# Fitting a nanobody to an HTH dtxR-type protein

The nanobody in this tutorial covers a mostly helical surface on an HTH dtxR-type domain-containing protein from Streptococcus agalactiae. The patch includes a short stretch of strand and mixes charged, polar and hydrophobic side chains.

Target sequence: MHRSFLEENYLEAIYILQQRNESVRSIDVAEYLSVAKSSVNSAVNKLLTQQYITFEDDKIIRMTAEGEKIAEFVYEKHLYLKKLLCKMGIDETEADEIACLLEHILKEDSFKKIKKFVQDKKII

Starting nanobody: EVQLVESGGGLVQAGGSLRLSCAASGFLIEVLYTGWYRQAPGKQRVVVASINGLDIIKYPDSVKGRFTISRDNAKNTVYLQMNSLKPEDTAVYYCAKWSVSTGEASHWGQGTQVTVSS

The predicted pose of the binder on its target:
């Protein structure tokens, strides 16, 4: 089953929020992403069905090991691509926006090849 | 796969300073929720510094103000600067990656000995 770019964005957001706080709820995700709570509830239910998250007492969102693995990889792609684009002279805001789109497209093998090329040329 | 390699331990006199390094491979250090633990003889491993992917840093009171964790993303390395060392700081120091899903370390370095003499 394929997960959407939107689902990956939600996983990444939950991962980031979990690093800040012990308790992450749908309203925290809605505030972080600046989206309606109804949109968050829909995405969270899908992530639950896919077993990327679970709920604890009183609707606290917890990330599963599989969900964490996905989120870490998406976040790694985001940070690496943003850094690369900034090094190439793209301003930080635009680099962030481009990285947010690219992080969902790049498969693991392609991303590894990009990192190897960048490292071999000592670009960053 | 994540690999963590510690270095920089040694013997130092009380009041001295020491800098530990943790070189990571297999993943960007700025993504990792990482930190330093120590284990004194006959004691459990306890955390002495942590840094997550948001640069949120935490220290227990026992080392706050004396220890500083930092990250060099270009070298993919995390550091622990230890100042005003005391004999009580004598321990094996470990670098670790935490899992946010379990709240426990998932990967460990092999450890580096720090001995503080009076």
């Amino acid at each position: 089953m394929h997960r959407s770019f939107l689902e990956e964005n939600y996983l990444e957001a939950i991962y980031i929020l979990q690093q800040r706080n012990e308790s992450v709820r749908s309203i925290d995700v809605a505030e972080y992403l600046s989206v309606a709570k109804s949109s968050v509830n829909s995405a969270v239910n899908k992530l639950l069905t896919q077993q990327y998250i679970t709920f604890e007492d009183d609707k606290i969102i917890r990330m599963t090991a599989e969900g964490e693995k996905i989120a870490e990889f998406v976040y790694e792609k985001h940070l690496y691509l943003k850094k690369l684009l900034c090094k190439m002279g793209i301003d930080e805001t635009e680099a962030d926006e481009i990285a947010c789109l690219l992080e969902h497209i790049l498969k693991e093998d392609s991303f590894k090849k990009i990192k190897k090329f960048v490292q071999d040329k000592k670009i960053i | 796969e994540v690999q963590l390699v510690e270095s920089g331990g040694g013997l130092v006199q009380a009041g001295g300073s020491l800098r530990l390094s943790c070189a990571a491979s297999g993943f960007l250090i700025e993504v990792l929720y990482t930190g330093w633990y120590r284990q004194a003889p006959g004691k459990q491993r306890v955390v002495v510094a942590s840094i997550n992917g948001l640069d949120i840093i935490k220290y227990p009171d026992s080392v706050k103000g004396r220890f500083t964790i930092s990250r060099d993303n270009a070298k993919n390395t995390v550091y622990l600067q230890m100042n005003s060392l005391k004999p009580e700081d004598t321990a094996v120091y470990y670098c670790a990656k935490w899992s946010v899903s379990t709240g426990e370390a998932s990967h460990w370095g092999q450890g580096t000995q720090v001995t503080v003499s009076s």

Each variant is compared with the current lead, which at first is the starting design. All structures and outcomes here come from computation, and none has been checked in the laboratory.

## S99->N

What happens when serine becomes asparagine in the binder's CDR3 loop? S99->N is predicted to impair binding. The side chain stays polar but grows larger. Neither the starting design nor this variant can be placed reliably on the target, so contacts cannot explain the loss.

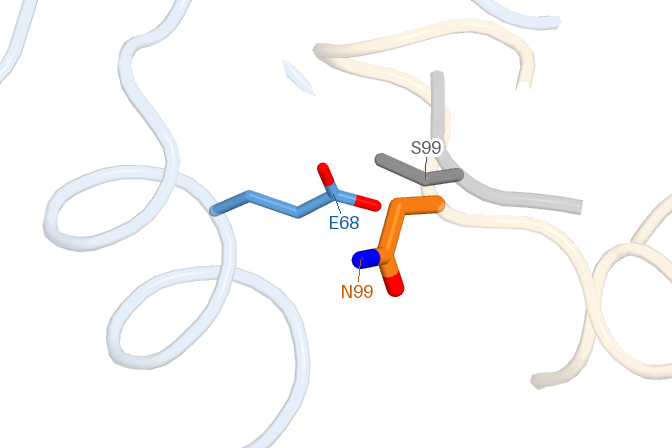
Binder substitution S99->N near target E68, with the old side chain gray, the new one orange and target residues blue. Only one of the repeated predictions is pictured each time, with dashes for its possible hydrogen bonds; the discussion ignores those that don't recur across predictions.

## S99->G

What if the same position loses its side chain altogether? Predicted affinity is lower with S99->G too. Glycine removes the hydroxyl and loosens the backbone, but with the binding geometry still uncertain, neither effect can be blamed.

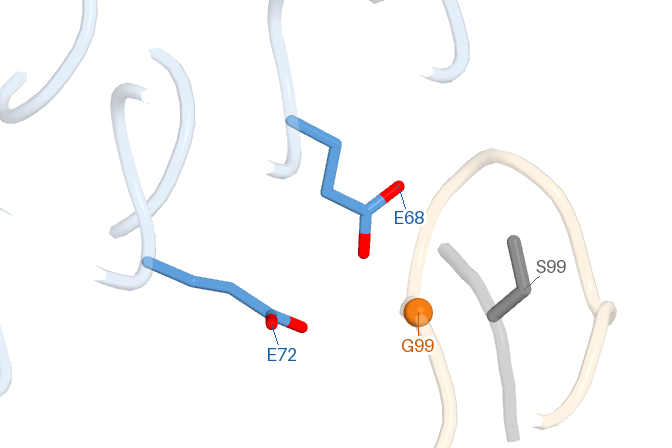
Binder substitution S99->G with target E68 and E72.

## V100->E

How does a negative charge fare next door in CDR3? V100->E gives a predicted loss. The position may prefer a compact hydrophobic group to a carboxylate, although there is no dependable model of either complex to confirm this.

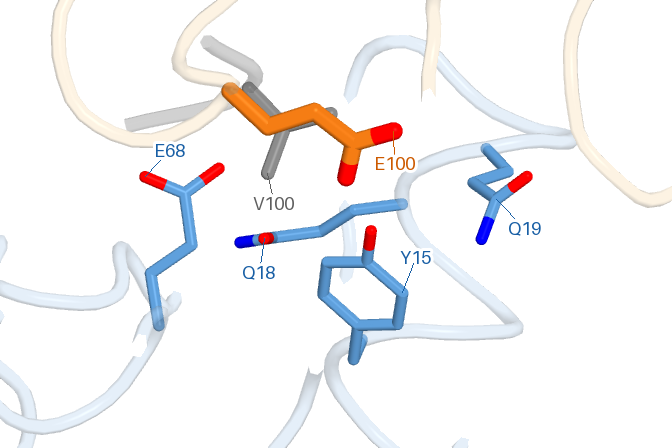
Binder substitution V100->E with target Y15, Q18, Q19 and E68.

## V31->Q

What does a longer, polar side chain do in CDR1? With V31->Q, the modelled interaction gets weaker. The nanobody's placement is again unresolved, leaving the cause open. The starting design remains the current lead.

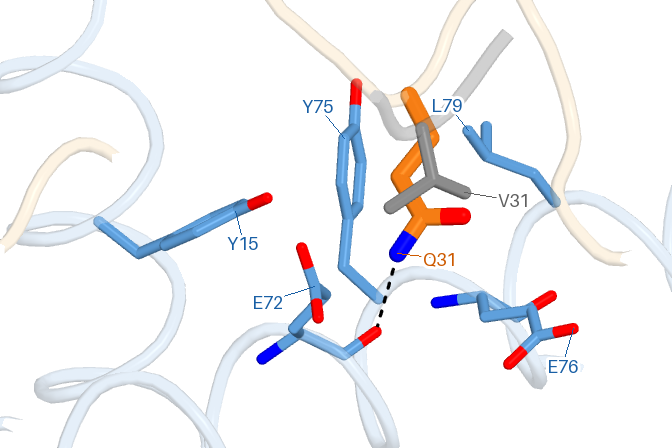
Binder substitution V31->Q with target Y15, E72, Y75, E76 and L79.

## G53->S

What follows when a CDR2 glycine becomes serine? G53->S brings a large predicted gain and becomes the current lead. The nanobody now adopts a well-defined position, in which S53 hydrogen bonds to target Q19 through both backbone and side chain. Glutamine's amide can donate and accept hydrogen bonds, making it a natural partner for a hydroxyl. Serine may also steady the loop, since it allows fewer backbone shapes than glycine.

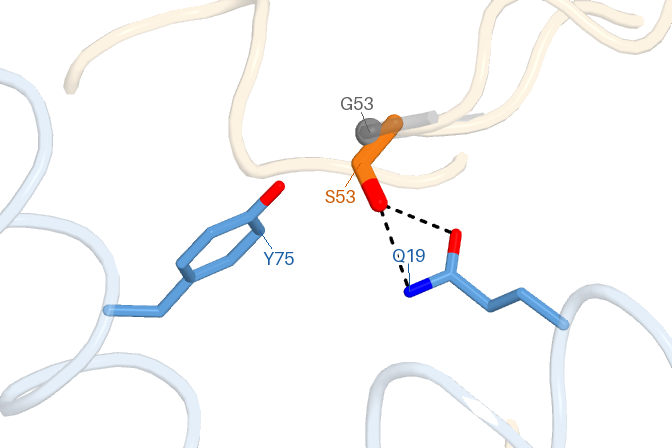
Binder substitution G53->S with target Q19 and Y75.

## I56->K

Does a positive charge further along CDR2 make a difference? I56->K leaves predicted affinity about the same. Isoleucine only grazes target Q19 and R20, whereas lysine forms a hydrogen bond to the R20 backbone. That bond may merely offset the cost of fixing a flexible side chain and removing water from it. The current lead keeps I56.

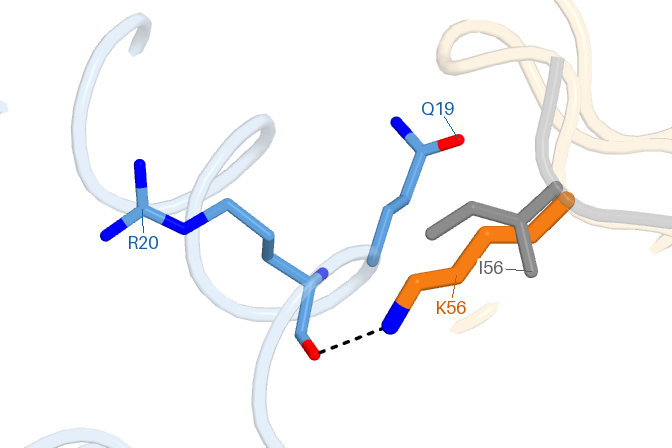
Binder substitution I56->K with target Q19 and R20.

## L54->F

How does an aromatic ring compare with leucine in CDR2? L54->F is predicted to impair binding and is not kept. Both side chains rest against target I16, Q19 and R20, so the contact partners alone do not explain the result. Branched leucine may simply match this surface better than a flat, rigid ring.

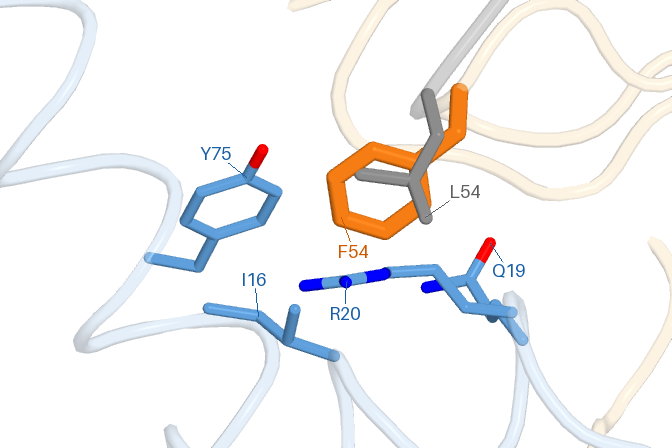
Binder substitution L54->F with target I16, Q19, R20 and Y75.

## E30->D

What if an acidic CDR1 side chain keeps its charge but shortens by one carbon? Predicted affinity is far lower with E30->D. In the current lead, E30 makes a salt bridge with target K83, while the variant has no reliable placement at all. Aspartate plausibly lacks the reach to pair with that lysine, so even a conservative substitution can be costly. E30 stays.

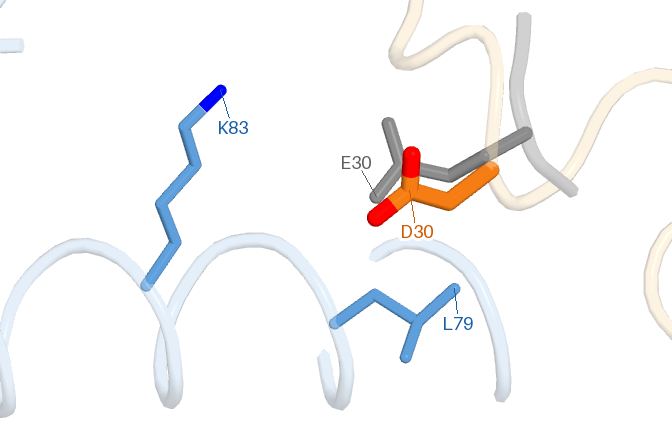
Binder substitution E30->D with target L79 and K83.

## F27->M

What comes of exchanging a CDR1 phenylalanine for methionine? The modelled interaction gets much stronger with F27->M, which joins G53->S in the current lead. Both residues lie against target E72 and E76, and the new contacts appear in CDR3: binder V100 meets target Q19, and binder S101 hydrogen bonds to the backbone of target M63. Flexible methionine may let the whole nanobody settle more closely, benefiting another loop.

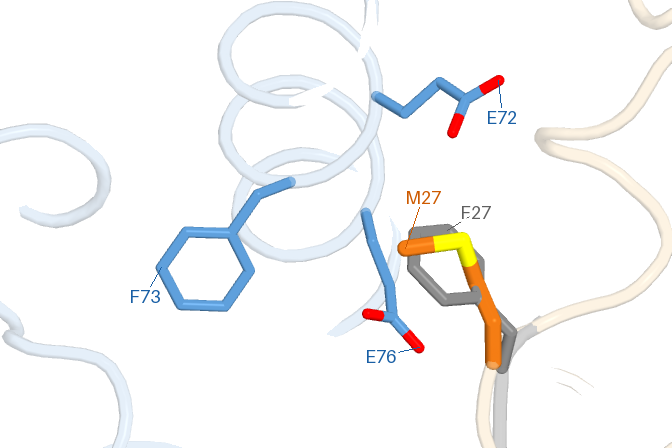
Binder substitution F27->M with target E72, F73 and E76.

## S53->Y

How does CDR2 respond when the hydroxyl at position 53 sits on an aromatic ring? S53->Y causes a large predicted loss. Serine hydrogen bonds to target Q19, but with tyrosine the arrangement of the complex becomes uncertain. The ring probably needs too much room and carries its hydroxyl too far out to do the same job.

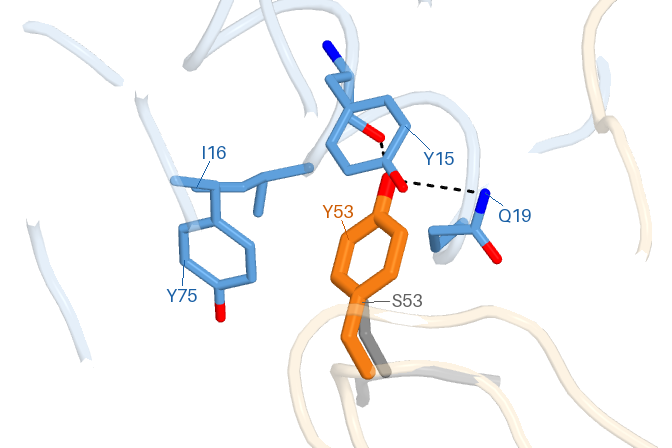
Binder substitution S53->Y with target Y15, I16, Q19 and Y75.

## S101->Y

What does the same exchange do in CDR3? S101->Y is predicted to impair binding severely. Serine hydrogen bonds to the backbone of target M63 and, through its own backbone and side chain, to target E68. Tyrosine gives up these bonds and leans on target M63 and T64. Its bulk seems to prevent the close approach that the polar contacts need, and S101 is retained.

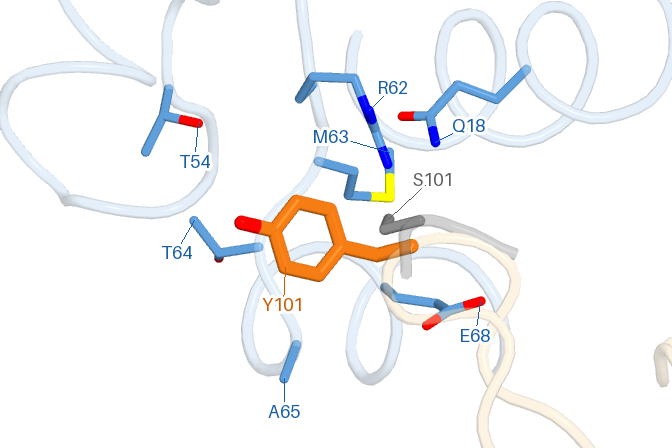
Binder substitution S101->Y with target residues including R62, M63, T64 and E68.

## S53->N

And what about asparagine, polar and smaller than tyrosine, at CDR2 position 53? The modelled interaction gets much weaker with S53->N. Asparagine touches target Q19 and Y75 without reproducing serine's hydrogen bonds. In CDR3, V100 also loses target Q19, and S101 loses its bond to the target M63 backbone. Together with the glycine and tyrosine results, this suggests a need for a side chain that is both very small and able to hydrogen bond. Serine stays.

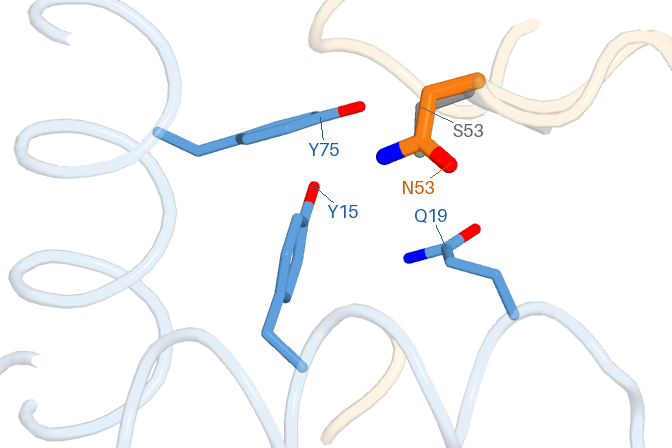
Binder substitution S53->N with target Y15, Q19 and Y75.

## W98->R

What is the effect of replacing a CDR3 tryptophan with arginine? Predicted affinity is higher with W98->R, and it is carried forward. Tryptophan only brushes target E68, and arginine has no persistent partner on the target. Nearby, binder V100 gains contact with E68, while binder S101 loses its side-chain hydrogen bond to it. These contacts do not clearly explain the gain. A shift in the loop, or longer-range attraction to the target's glutamates, could contribute.

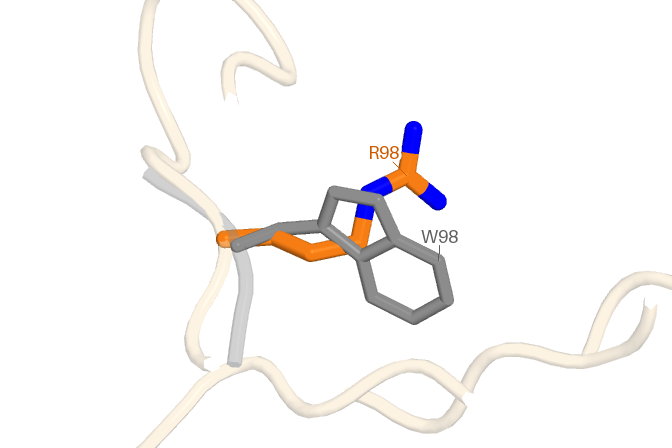
Binder substitution W98->R, with no target residue close enough to be drawn.

## I57->T

Does it matter if CDR2 position 57 becomes smaller and more polar? I57->T makes little difference to predicted binding. Neither side chain keeps in contact with the target, which probably explains the tolerance. Binder L28 picks up a contact with target L79 without evident benefit, and the current lead is unchanged.

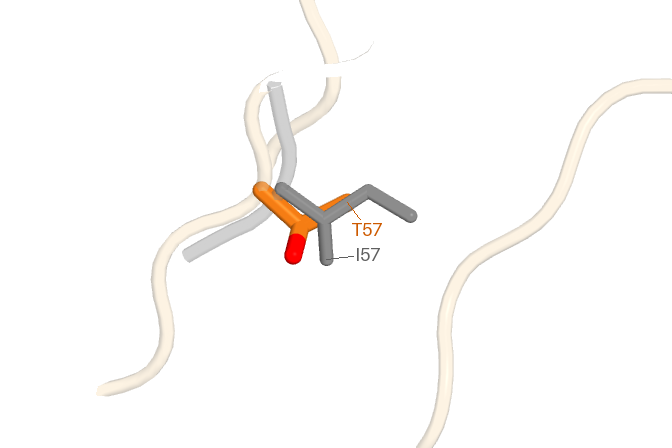
Binder substitution I57->T, with no target residue near enough to show.

## I56->T

How does threonine fare one position earlier? With I56->T, the modelled interaction is about as strong as before. In the current lead, I56 lies against target R20, whereas threonine just skims target Q19. Since lysine is also neutral here, this position appears to contribute little. The substitution is not kept.

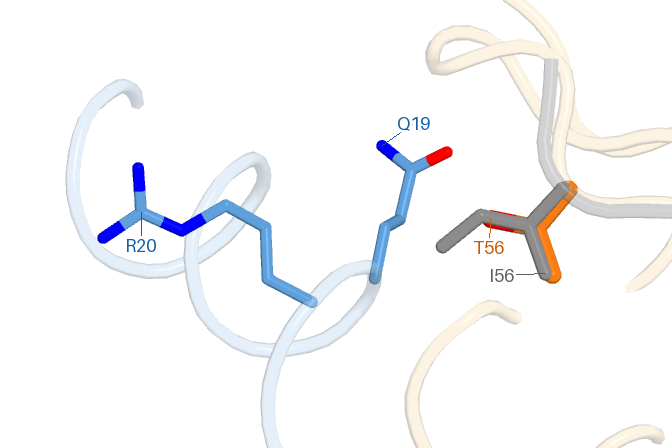
Binder substitution I56->T with target Q19 and R20.

## V31->K

What happens when CDR1 position 31 takes a positive charge? V31->K produces a large predicted loss. Valine nestles against target E72, Y75 and E76, and its backbone hydrogen bonds to target Y15. Lysine instead touches target Y75 and L79, losing that bond and forming no salt bridge with either glutamate.

Binder L32 also parts from target E72 and binder V100 from target E68, although binder S101 regains its side-chain bond to E68. Given the earlier loss with glutamine, the site seems to favor a short hydrophobic residue despite the acids around it. V31 remains.

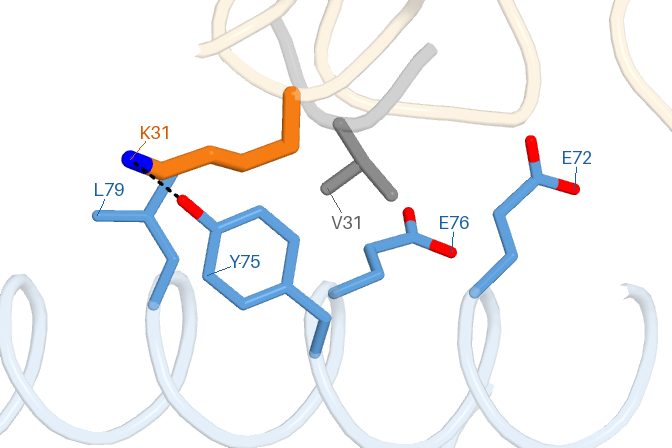
Binder substitution V31->K with target E72, Y75, E76 and L79.

## L54->W

How does tryptophan compare with leucine at CDR2 position 54? Predicted affinity is lower with L54->W. Tryptophan still meets target I16 and R20 but loses target Q19. Elsewhere, binder L32 separates from target E72 and binder I56 from target R20, while binder L28 gains target L79. As with phenylalanine, a larger ring appears to fit less well than leucine.

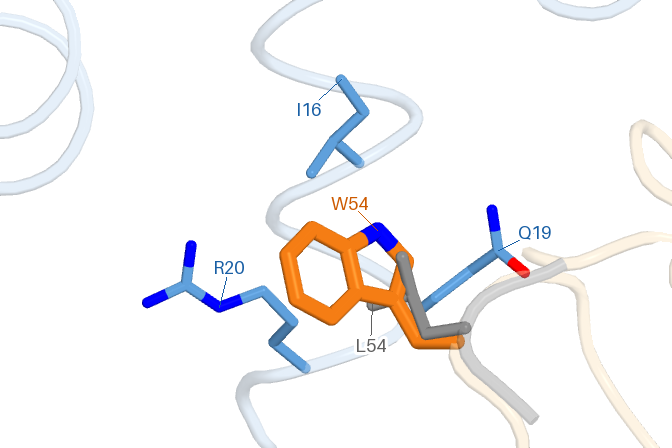
Binder substitution L54->W with target I16, Q19 and R20.

## F27->M + G53->S + W98->R

The best design overall carries F27->M + G53->S + W98->R. Its predicted affinity is far higher than that of the starting nanobody, and its interface is modelled with confidence.

Final sequence: EVQLVESGGGLVQAGGSLRLSCAASGMLIEVLYTGWYRQAPGKQRVVVASINSLDIIKYPDSVKGRFTISRDNAKNTVYLQMNSLKPEDTAVYYCAKRSVSTGEASHWGQGTQVTVSS

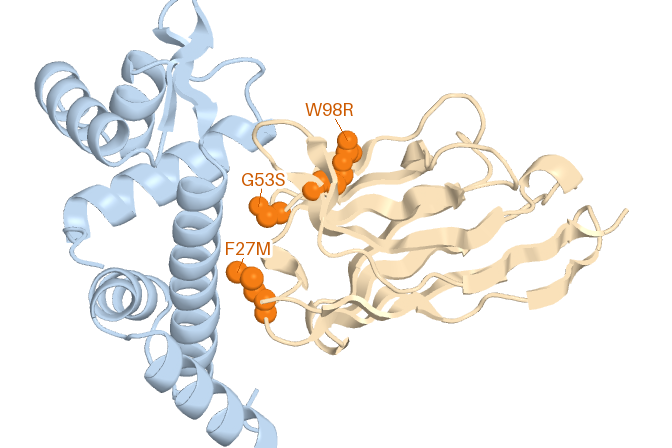
The whole final complex, with the target pale blue, the binder pale orange and the side chains that differ from the start as orange spheres.

## What this target wants from a binder

In CDR1, the predictions favor nonaromatic hydrophobic side chains along the target helix that bears E72, Y75 and E76: flexible methionine at binder position 27 and compact valine at 31. Binder L28 and L32 extend this contact, though neither is varied here. At position 30, glutamate is preferred, apparently for its reach to target K83.

In CDR2, the modelled interface centers on target Q19. Binder N52 bonds to its backbone, a small serine at 53 adds further hydrogen bonds, and leucine at 54 covers it along with target I16 and R20. Binder positions 56 and 57 tolerate the substitutions tried.

In CDR3, the predictions favor serines at 99 and 101 flanking valine at 100. All three engage target E68, with S101 also bonding to the target M63 backbone, and binder K97 forms a salt bridge with target E72. Arginine is preferred to tryptophan at 98 despite having no steady contact.

The predictions argue against enlarging binder S53 or S101, putting aromatic rings at 27 or 54, shortening E30, placing asparagine or glycine at 99, and giving 31 or 100 a long polar or charged side chain. On this surface, they favor a close fit and well-placed hydrogen bonds over added bulk.